The nanobody followed here covers a patch of alpha-ribazole phosphatase from Eubacteriales where helices meet loops. The patch offers exposed hydrophobic side chains, with acidic residues and lysines around them. All structures are computational models, and every effect on binding is computed, not measured in an experiment.

Target sequence: MKFYLIRHGESEDNLKKITSRVDTKLSANGKAQVKTLRDEYADISDKKVIVSNLLRAQETADLLGVKSYEIDERVREIDLGEFQGHSFDELEILYPEETKKRFEEPYTFKFPGGESFTDLRKRAEEFYEEKSKLDEDIVVISHEGFIKTILSIVIGKKEAYYNFKVENARICEIEVIDGFPIINKLNYGD

Starting nanobody: DVQLVESGGGSVQAGGSLRLSCAASGKIFSLLVAGWFRQAPGKEREGVAAGDAVLNKTYYADSVKGRFTVSLDNAENTVYLQMNSLKPEDTALYYCAAVFPTSSGYDYGDNKSYWGQGTQVTVSS

Modelled complex:
């Protein structure tokens, strides 16, 4: 079976280079990116599609022409809690102690009112274990942090999270053969 | 180019008050975030108080809550720190820091922090 992991199109918060808010929408460029992806890969809508509950992922599914999709909250982005809607320079002034702790403990640091990367990995592992056993290909419309986490699970090292680039409105393809995962392609869809 | 200049430092007896100000000059747009940091000899720099001009929220270190008040004057691009009930432990070099937009648009990611050179506060027992 294959996973087709798609990061949502560029959001307004991506464009602003701030930490994403839960309700951020696709930018005008983000909508154009998704329409280009649709034109290049028209068969996406013919597969089983799983979408994050966040608005930007659902907007991406709609613009891809997906008529019917399943919402799975496990594929949502890491919840940054109180760190949402800020640049890094702002966070260093507003949350100096928390920013320091985040650099020291990047996996276990829990964002105030949010999640840790350990929390994200746990729900990503549950999703992967469940869906990798299906006899059908699936499209997952999700987020940078979730997709990087899935890729690090396939590698078998949590630190591999930092070795991947995941671009807006691009496809990362994983094939699972007899329970063995293979990363076929990264960031395709120009 | 943006410059931050602190003023209002000096020497005071324990229990006294000081008011620090930090004024921005140069090519400036509306203040987004500003705050105060301090560093005592032999210690790491620590955050004291900060304000978010967009959300209209303030933040304080536990050691200064109830004694210090940060305020932002976005129209004058100035941040203030009112320091009351001063203690010898408050003796430090006090720095201001601020973030300004690089344009009047929506590109927050190119916004940079700027830091002042600091003003000395000395509290004698």

Residues are numbered sequentially along each chain, not by an antibody scheme. At the start, the nanobody's Val33, Phe37, Ala50, Asp52, Tyr59 and Ala97 gather around the target's stretch from Ile93 to Pro96. Salt bridges join nanobody Glu44 to target Lys100 and nanobody Asp110 to target Lys17. Mutations are always in the nanobody, and each mutant is made from and compared with the reference, the best design so far.

The first mutant pairs V99D with D107W in CDR3. Val99 rests against the target's Asp89 and Glu90, while Asp107 only grazes its Leu15, Lys16 and Lys17. The pair is expected to reduce affinity sharply, and the nanobody can no longer be placed with confidence. An aspartate facing two acids would probably be repelled, though the bulky tryptophan may share the blame.

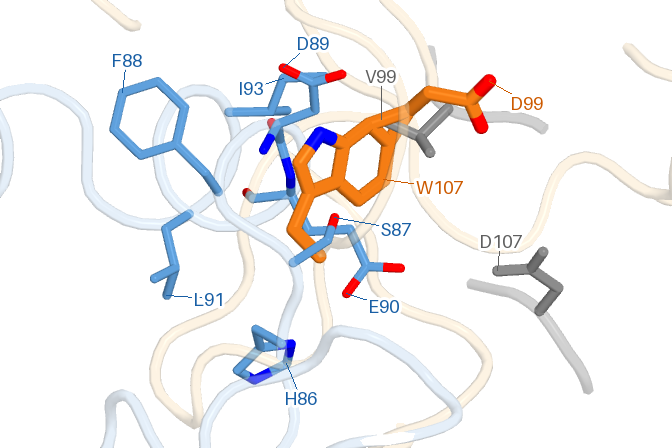
V99D and D107W overlaid on the reference pose near target Asp89 and Glu90, with old side chains gray, new ones orange and target residues blue. Throughout, dashed lines are the polar contacts of just the one model drawn; the description keeps to bonds found in a majority of the models.

In CDR2, D52N and Y59W alter two neighbors of the target's Leu94, with Tyr59 also reaching its Tyr95. This mutant is a far poorer predicted binder and has no dependable binding mode. The larger indole may not fit where the tyrosine lies, but its effect cannot be separated from that of the lost charge.

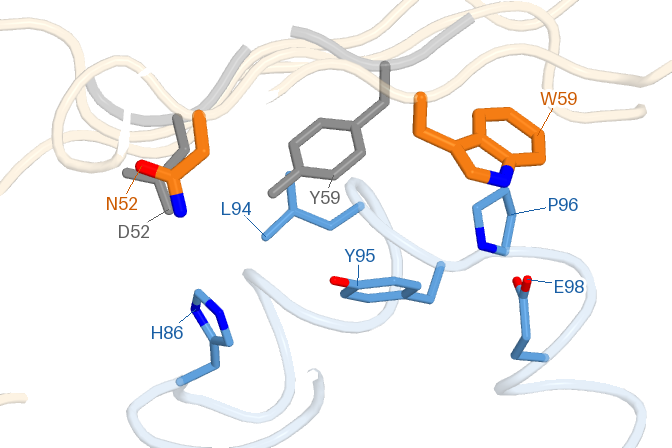
D52N and Y59W beside target Leu94, Tyr95 and Pro96.

A98P changes a CDR3 alanine that is only in light contact with the target's Ile93. It comes out far behind in the prediction, with the complex left uncertain. Proline restricts the backbone and removes an amide hydrogen, which could distort the base of the loop.

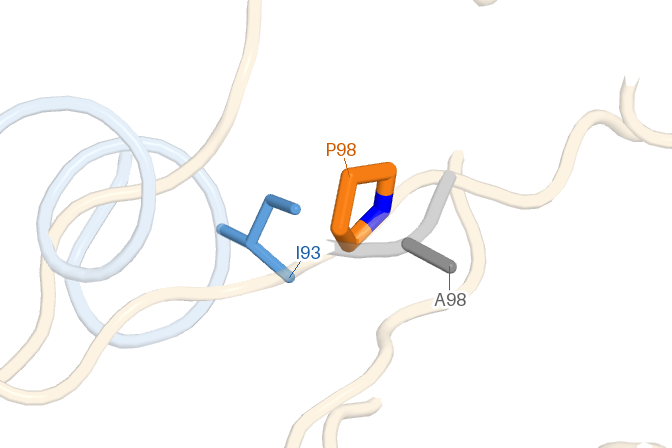
A98P overlaid on the reference pose, with target Ile93.

G35R and L55F enlarge two residues with marginal contacts, Gly35 in CDR1 near the target's Ile93 and Leu55 in CDR2 near its His86. A large loss of affinity is predicted, and no reliable pose emerges. Arginine would bring length and charge to a tight hydrophobic spot, a plausible cause, although L55F is not tested separately.

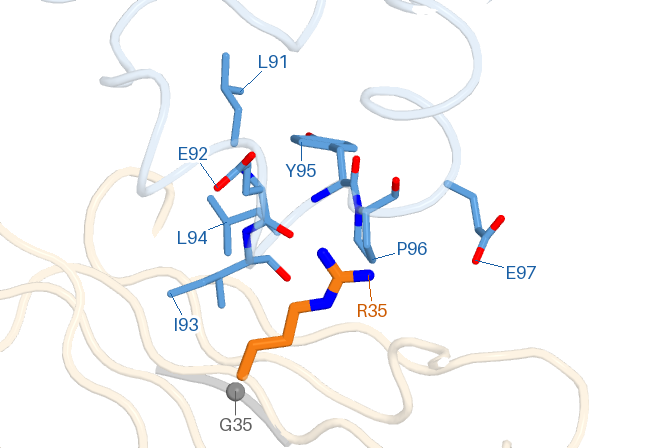
G35R overlaid on the reference pose, with target Glu92, Ile93 and Leu94.

S113L replaces a CDR3 serine that lies against the target's Asp89 and forms a backbone hydrogen bond with it. The mutant is a poorer predicted binder, and its placement is doubtful. In this loop, a larger side chain may disturb the geometry that supports the hydrogen bond.

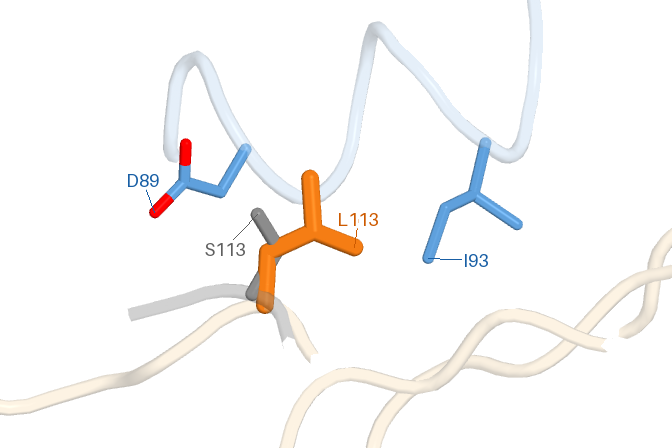
S113L next to target Asp89 and Ile93.

The next mutant combines V33Y and Y106W. Val33 in CDR1 sits among the target's Glu90, Ile93 and Leu94, whereas Tyr106 in CDR3 has no lasting contact. Together they are expected to reduce affinity greatly, and the model settles on no clear complex. Crowding at the enclosed position 33 seems the likelier cause, though the tryptophan could also reshape CDR3.

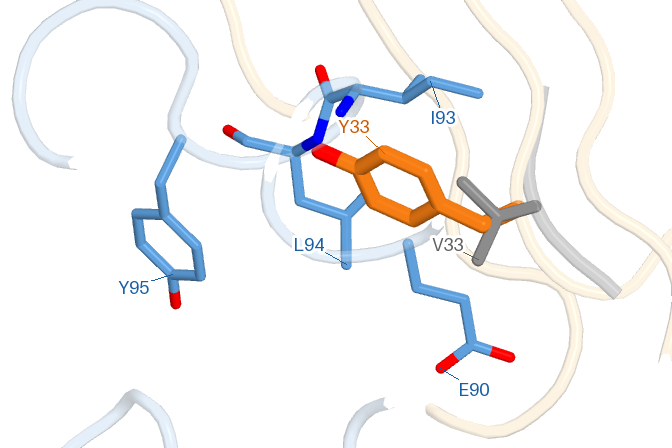
V33Y overlaid on the reference pose among target Glu90, Ile93 and Leu94.

G35P returns to the glycine that skims the target's Ile93, this time as a single mutation. It falls far behind in the prediction and cannot be positioned reliably. Like arginine, proline adds atoms where there may be no room, and it may also strain the strand.

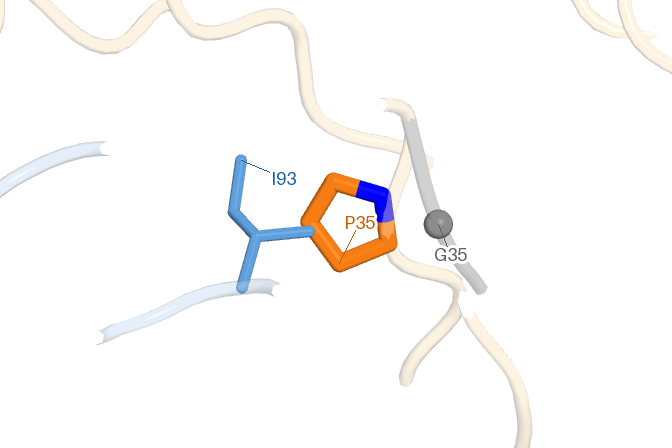
G35P overlaid on the reference pose, with target Ile93.

V33M puts a flexible hydrophobic side chain in place of the valine touching the target's Glu90, Ile93 and Leu94. Predicted affinity drops steeply, with no trustworthy pose. Hydrophobicity alone is apparently not enough, and the site seems to need valine's compact shape.

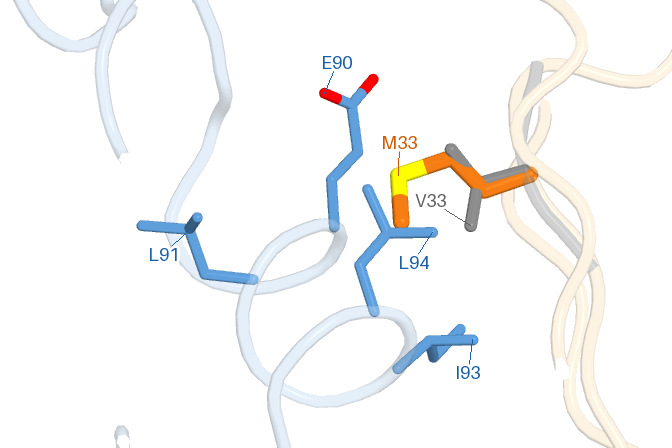
V33M overlaid on the reference pose near target Glu90, Ile93 and Leu94.

A98P is now joined by D107S. Ala98 brushes the target's Ile93, and Asp107 brushes its Leu15, Lys16 and Lys17. The result is a much poorer predicted binder of uncertain orientation. The proline does as much by itself, so this says little about the serine beyond its failure to compensate.

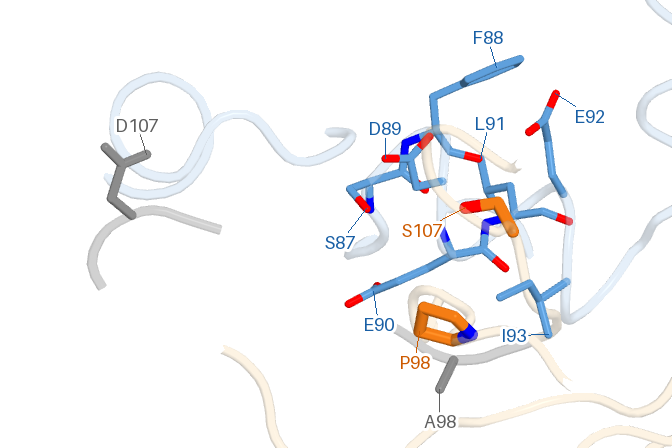
A98P and D107S overlaid on the reference pose, with the target stretch from Ser87 to Ile93.

Y108R and N111Y change two loosely engaged CDR3 residues. Tyr108 skims the target's Lys16, Ile18 and Ser87, and Asn111 skims its Asp89. The pair is expected to enhance affinity, and this mutant becomes the reference. Arg108 lies along the target's Ile18, hydrogen bonds to the backbone of its Gly85 and forms a salt bridge with its Glu90. Tyr111 settles against target Ser87, while the nanobody's Ser113 loses its hydrogen bond to Asp89. Firmer, charge-matched contacts probably outweigh that loss, but neither mutation can be credited alone.

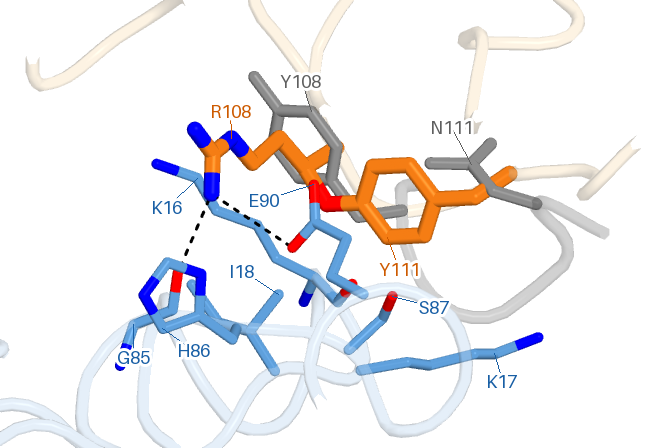
Y108R and N111Y with target Ile18, Gly85, Ser87 and Glu90.

Y59F removes the hydroxyl from the CDR2 ring that meets the target's Leu94 and Tyr95. It comes out behind in the prediction. Phenylalanine keeps both neighbors, so the contacts do not explain the loss.

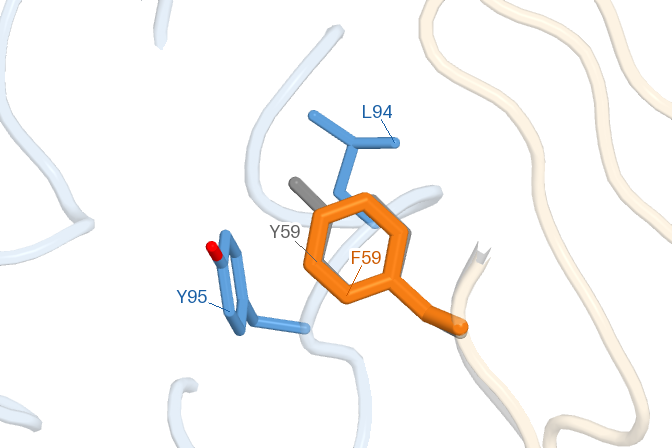
Y59F against target Leu94 and Tyr95.

V99G strips away the side chain that leans on the target's Asp89 and Glu90. The mutation is expected to reduce affinity severely and leaves the binding mode unresolved. Glycine probably opens a gap and loosens CDR3. Along with the earlier aspartate, this suggests that the position needs some nonpolar bulk.

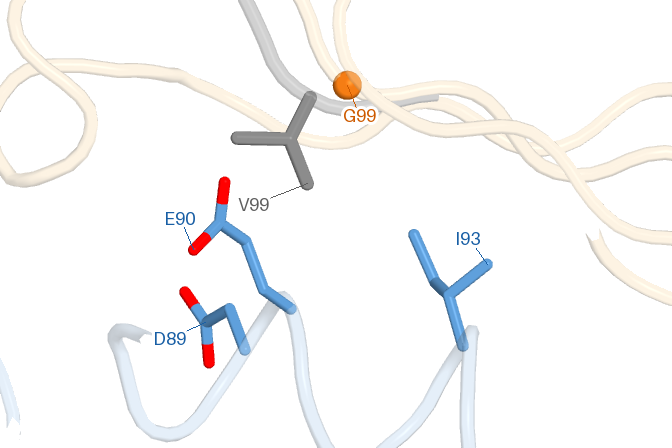
V99G near target Asp89, Glu90 and Ile93.

V33L comes with R108Y, which restores the original tyrosine. Val33 contacts the target's Glu90, Ile93 and Leu94, and Arg108 engages its Ile18, Gly85 and Glu90. This is a far poorer predicted binder, without a credible pose. Tyrosine cannot form the salt bridge, and leucine, like methionine, may be too large for position 33. Either or both could be responsible.

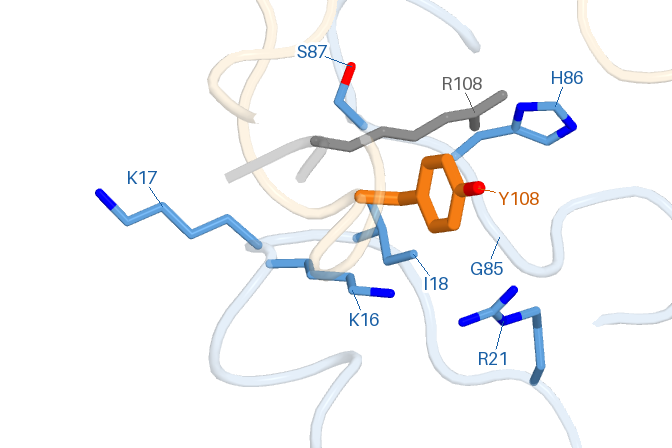
R108Y overlaid on the reference pose near target Lys16, Ile18, Gly85 and Ser87.

A50Y places an aromatic ring where a CDR2 methyl group meets the target's Ile93 and Leu94. The prediction puts it far behind the reference and gives no firm placement. Alanine probably lets those two side chains approach closely, and tyrosine would take up their space.

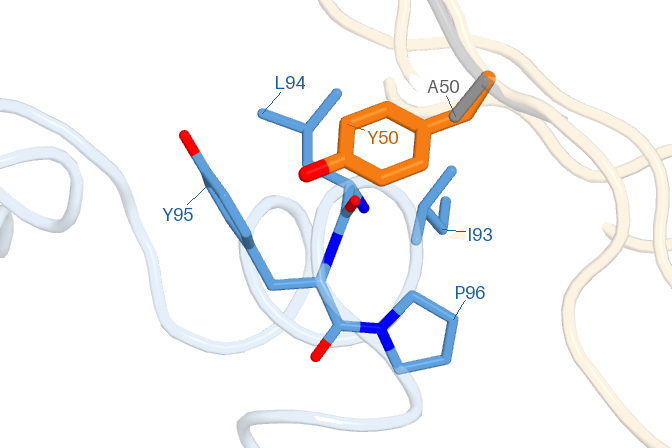
A50Y overlaid on the reference pose, with target Ile93, Leu94 and Tyr95.

L32K swaps a CDR1 leucine, in glancing contact with the target's Glu90, for a lysine. The mutant is a better predicted binder and takes over as the reference, keeping Y108R and N111Y. Lys32 forms a salt bridge with Glu90, although the nanobody's Asp52 loses its contact with target Leu94. A flexible positive side chain likely suits this acidic neighbor better than a hydrocarbon does.

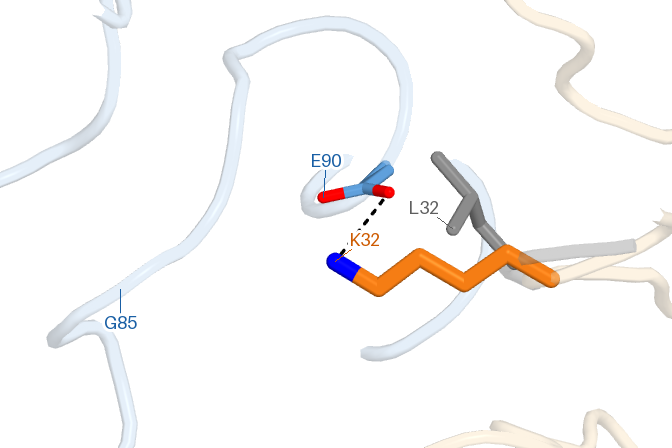
L32K with target Gly85 and Glu90.

L55A and D107N alter two peripheral residues, Leu55 just reaching the target's His86 and Asp107 just reaching its Leu15. Predicted affinity is essentially unchanged, and the reference stays. Neither new residue holds a steady contact, which suggests that the originals contribute little directly.

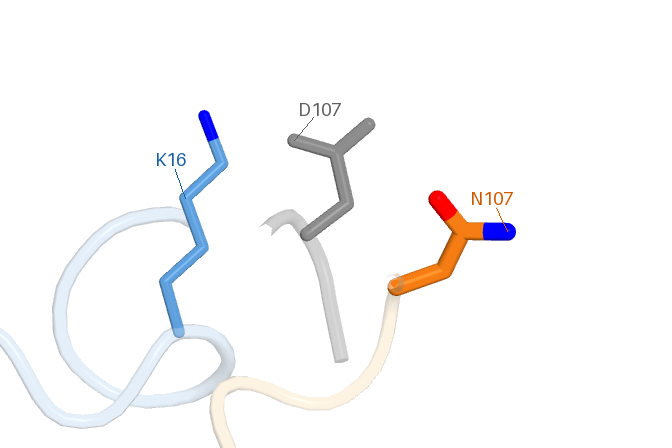
D107N near target Lys16.

S113L is tried again, now on the reference carrying L32K, Y108R and N111Y, where Ser113 touches the target's Asp89 without the hydrogen bond. Here it comes out ahead in the prediction and is carried forward. Leu113 keeps the Asp89 contact and extends to target Ile93, and the nanobody's Tyr111 gains a hydrogen bond to the backbone of target Lys16. With the serine's hydrogen bond already gone, leucine may add hydrophobic contact at little cost, which could explain why the same mutation fares differently in the starting design.

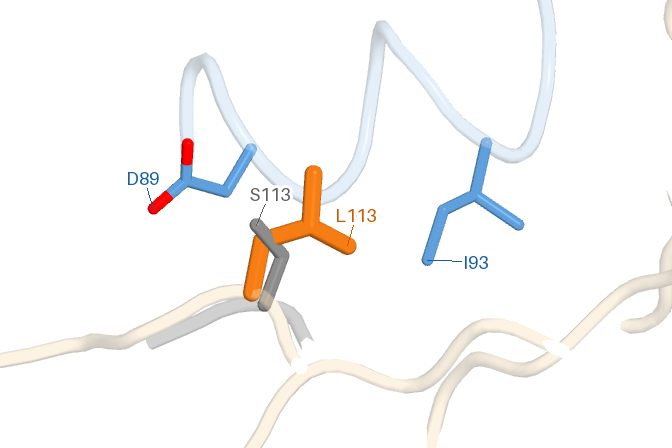
S113L with target Asp89 and Ile93.

D107R reverses the charge of a CDR3 residue that lightly touches the target's Lys16. It is expected to reduce affinity and is not kept. Arg107 finds no stable partner, and Tyr111 loses its hydrogen bond to the Lys16 backbone. Since neutral asparagine is tolerated alongside L55A, the trouble may be a long positive side chain near the target's lysines, more than the loss of the acid.

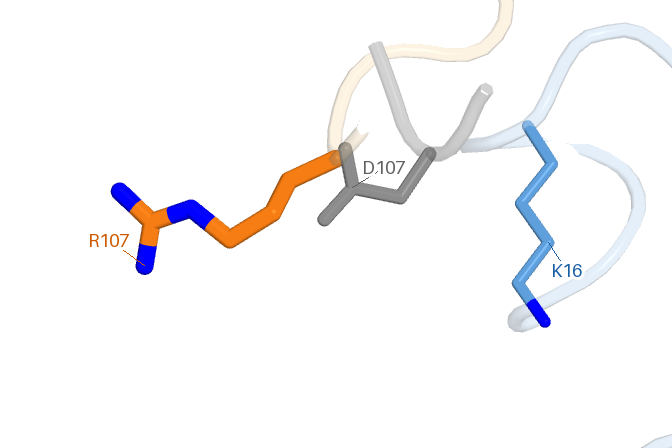
D107R near target Lys16.

The best design overall carries L32K, Y108R, N111Y and S113L. It is a far better predicted binder than the starting nanobody, with an interface modelled at moderate confidence.

Final nanobody: DVQLVESGGGSVQAGGSLRLSCAASGKIFSLKVAGWFRQAPGKEREGVAAGDAVLNKTYYADSVKGRFTVSLDNAENTVYLQMNSLKPEDTALYYCAAVFPTSSGYDRGDYKLYWGQGTQVTVSS

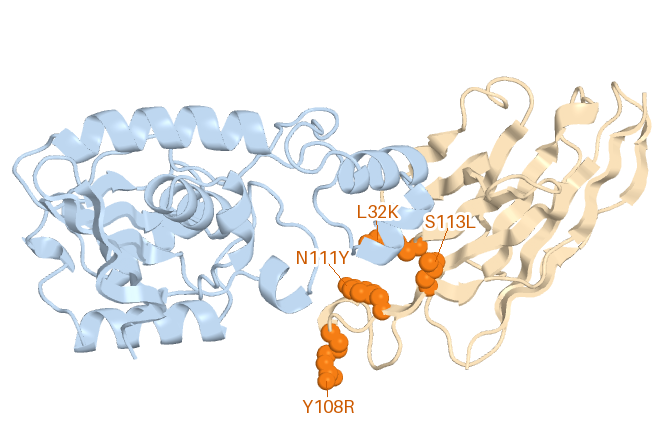
The whole final complex, with the target pale blue, the nanobody pale orange and the side chains that differ from the start as orange spheres.

On this target, the predictions favor a close hydrophobic fit around Ile93 and Leu94. The nanobody supplies it with compact side chains at Val33, Ala50 and Ala97, with Gly35 and Ala98 close by. Its Phe37 covers target Ile93 and Pro96, and its Tyr59, preferred over phenylalanine, covers target Leu94 and Tyr95. Val99 provides nonpolar bulk against the target's Asp89 and Glu90. Leu113 adds contact with Ile93, but is favored only with the other three mutations in place.

Around this core, the predictions favor complementary charges: nanobody Lys32 facing target Glu90, Asp110 facing Lys17, and Glu44 facing Lys100. Tyr111 ties CDR3 to the target's Lys16 backbone, Ile18 and Ser87. Arg108 arrives together with it, but its early contacts are not among those of the final model, so its own role is uncertain.

The predictions argue against larger side chains at nanobody positions 33 and 50, proline at 35 or 98, glycine at 99 and arginine at 107. Arginine at 35 and aspartate at 99 are also suspect, though each appears only with a second mutation. Every predicted gain comes from the rim of the interface, with the tightly fitted center left as it is.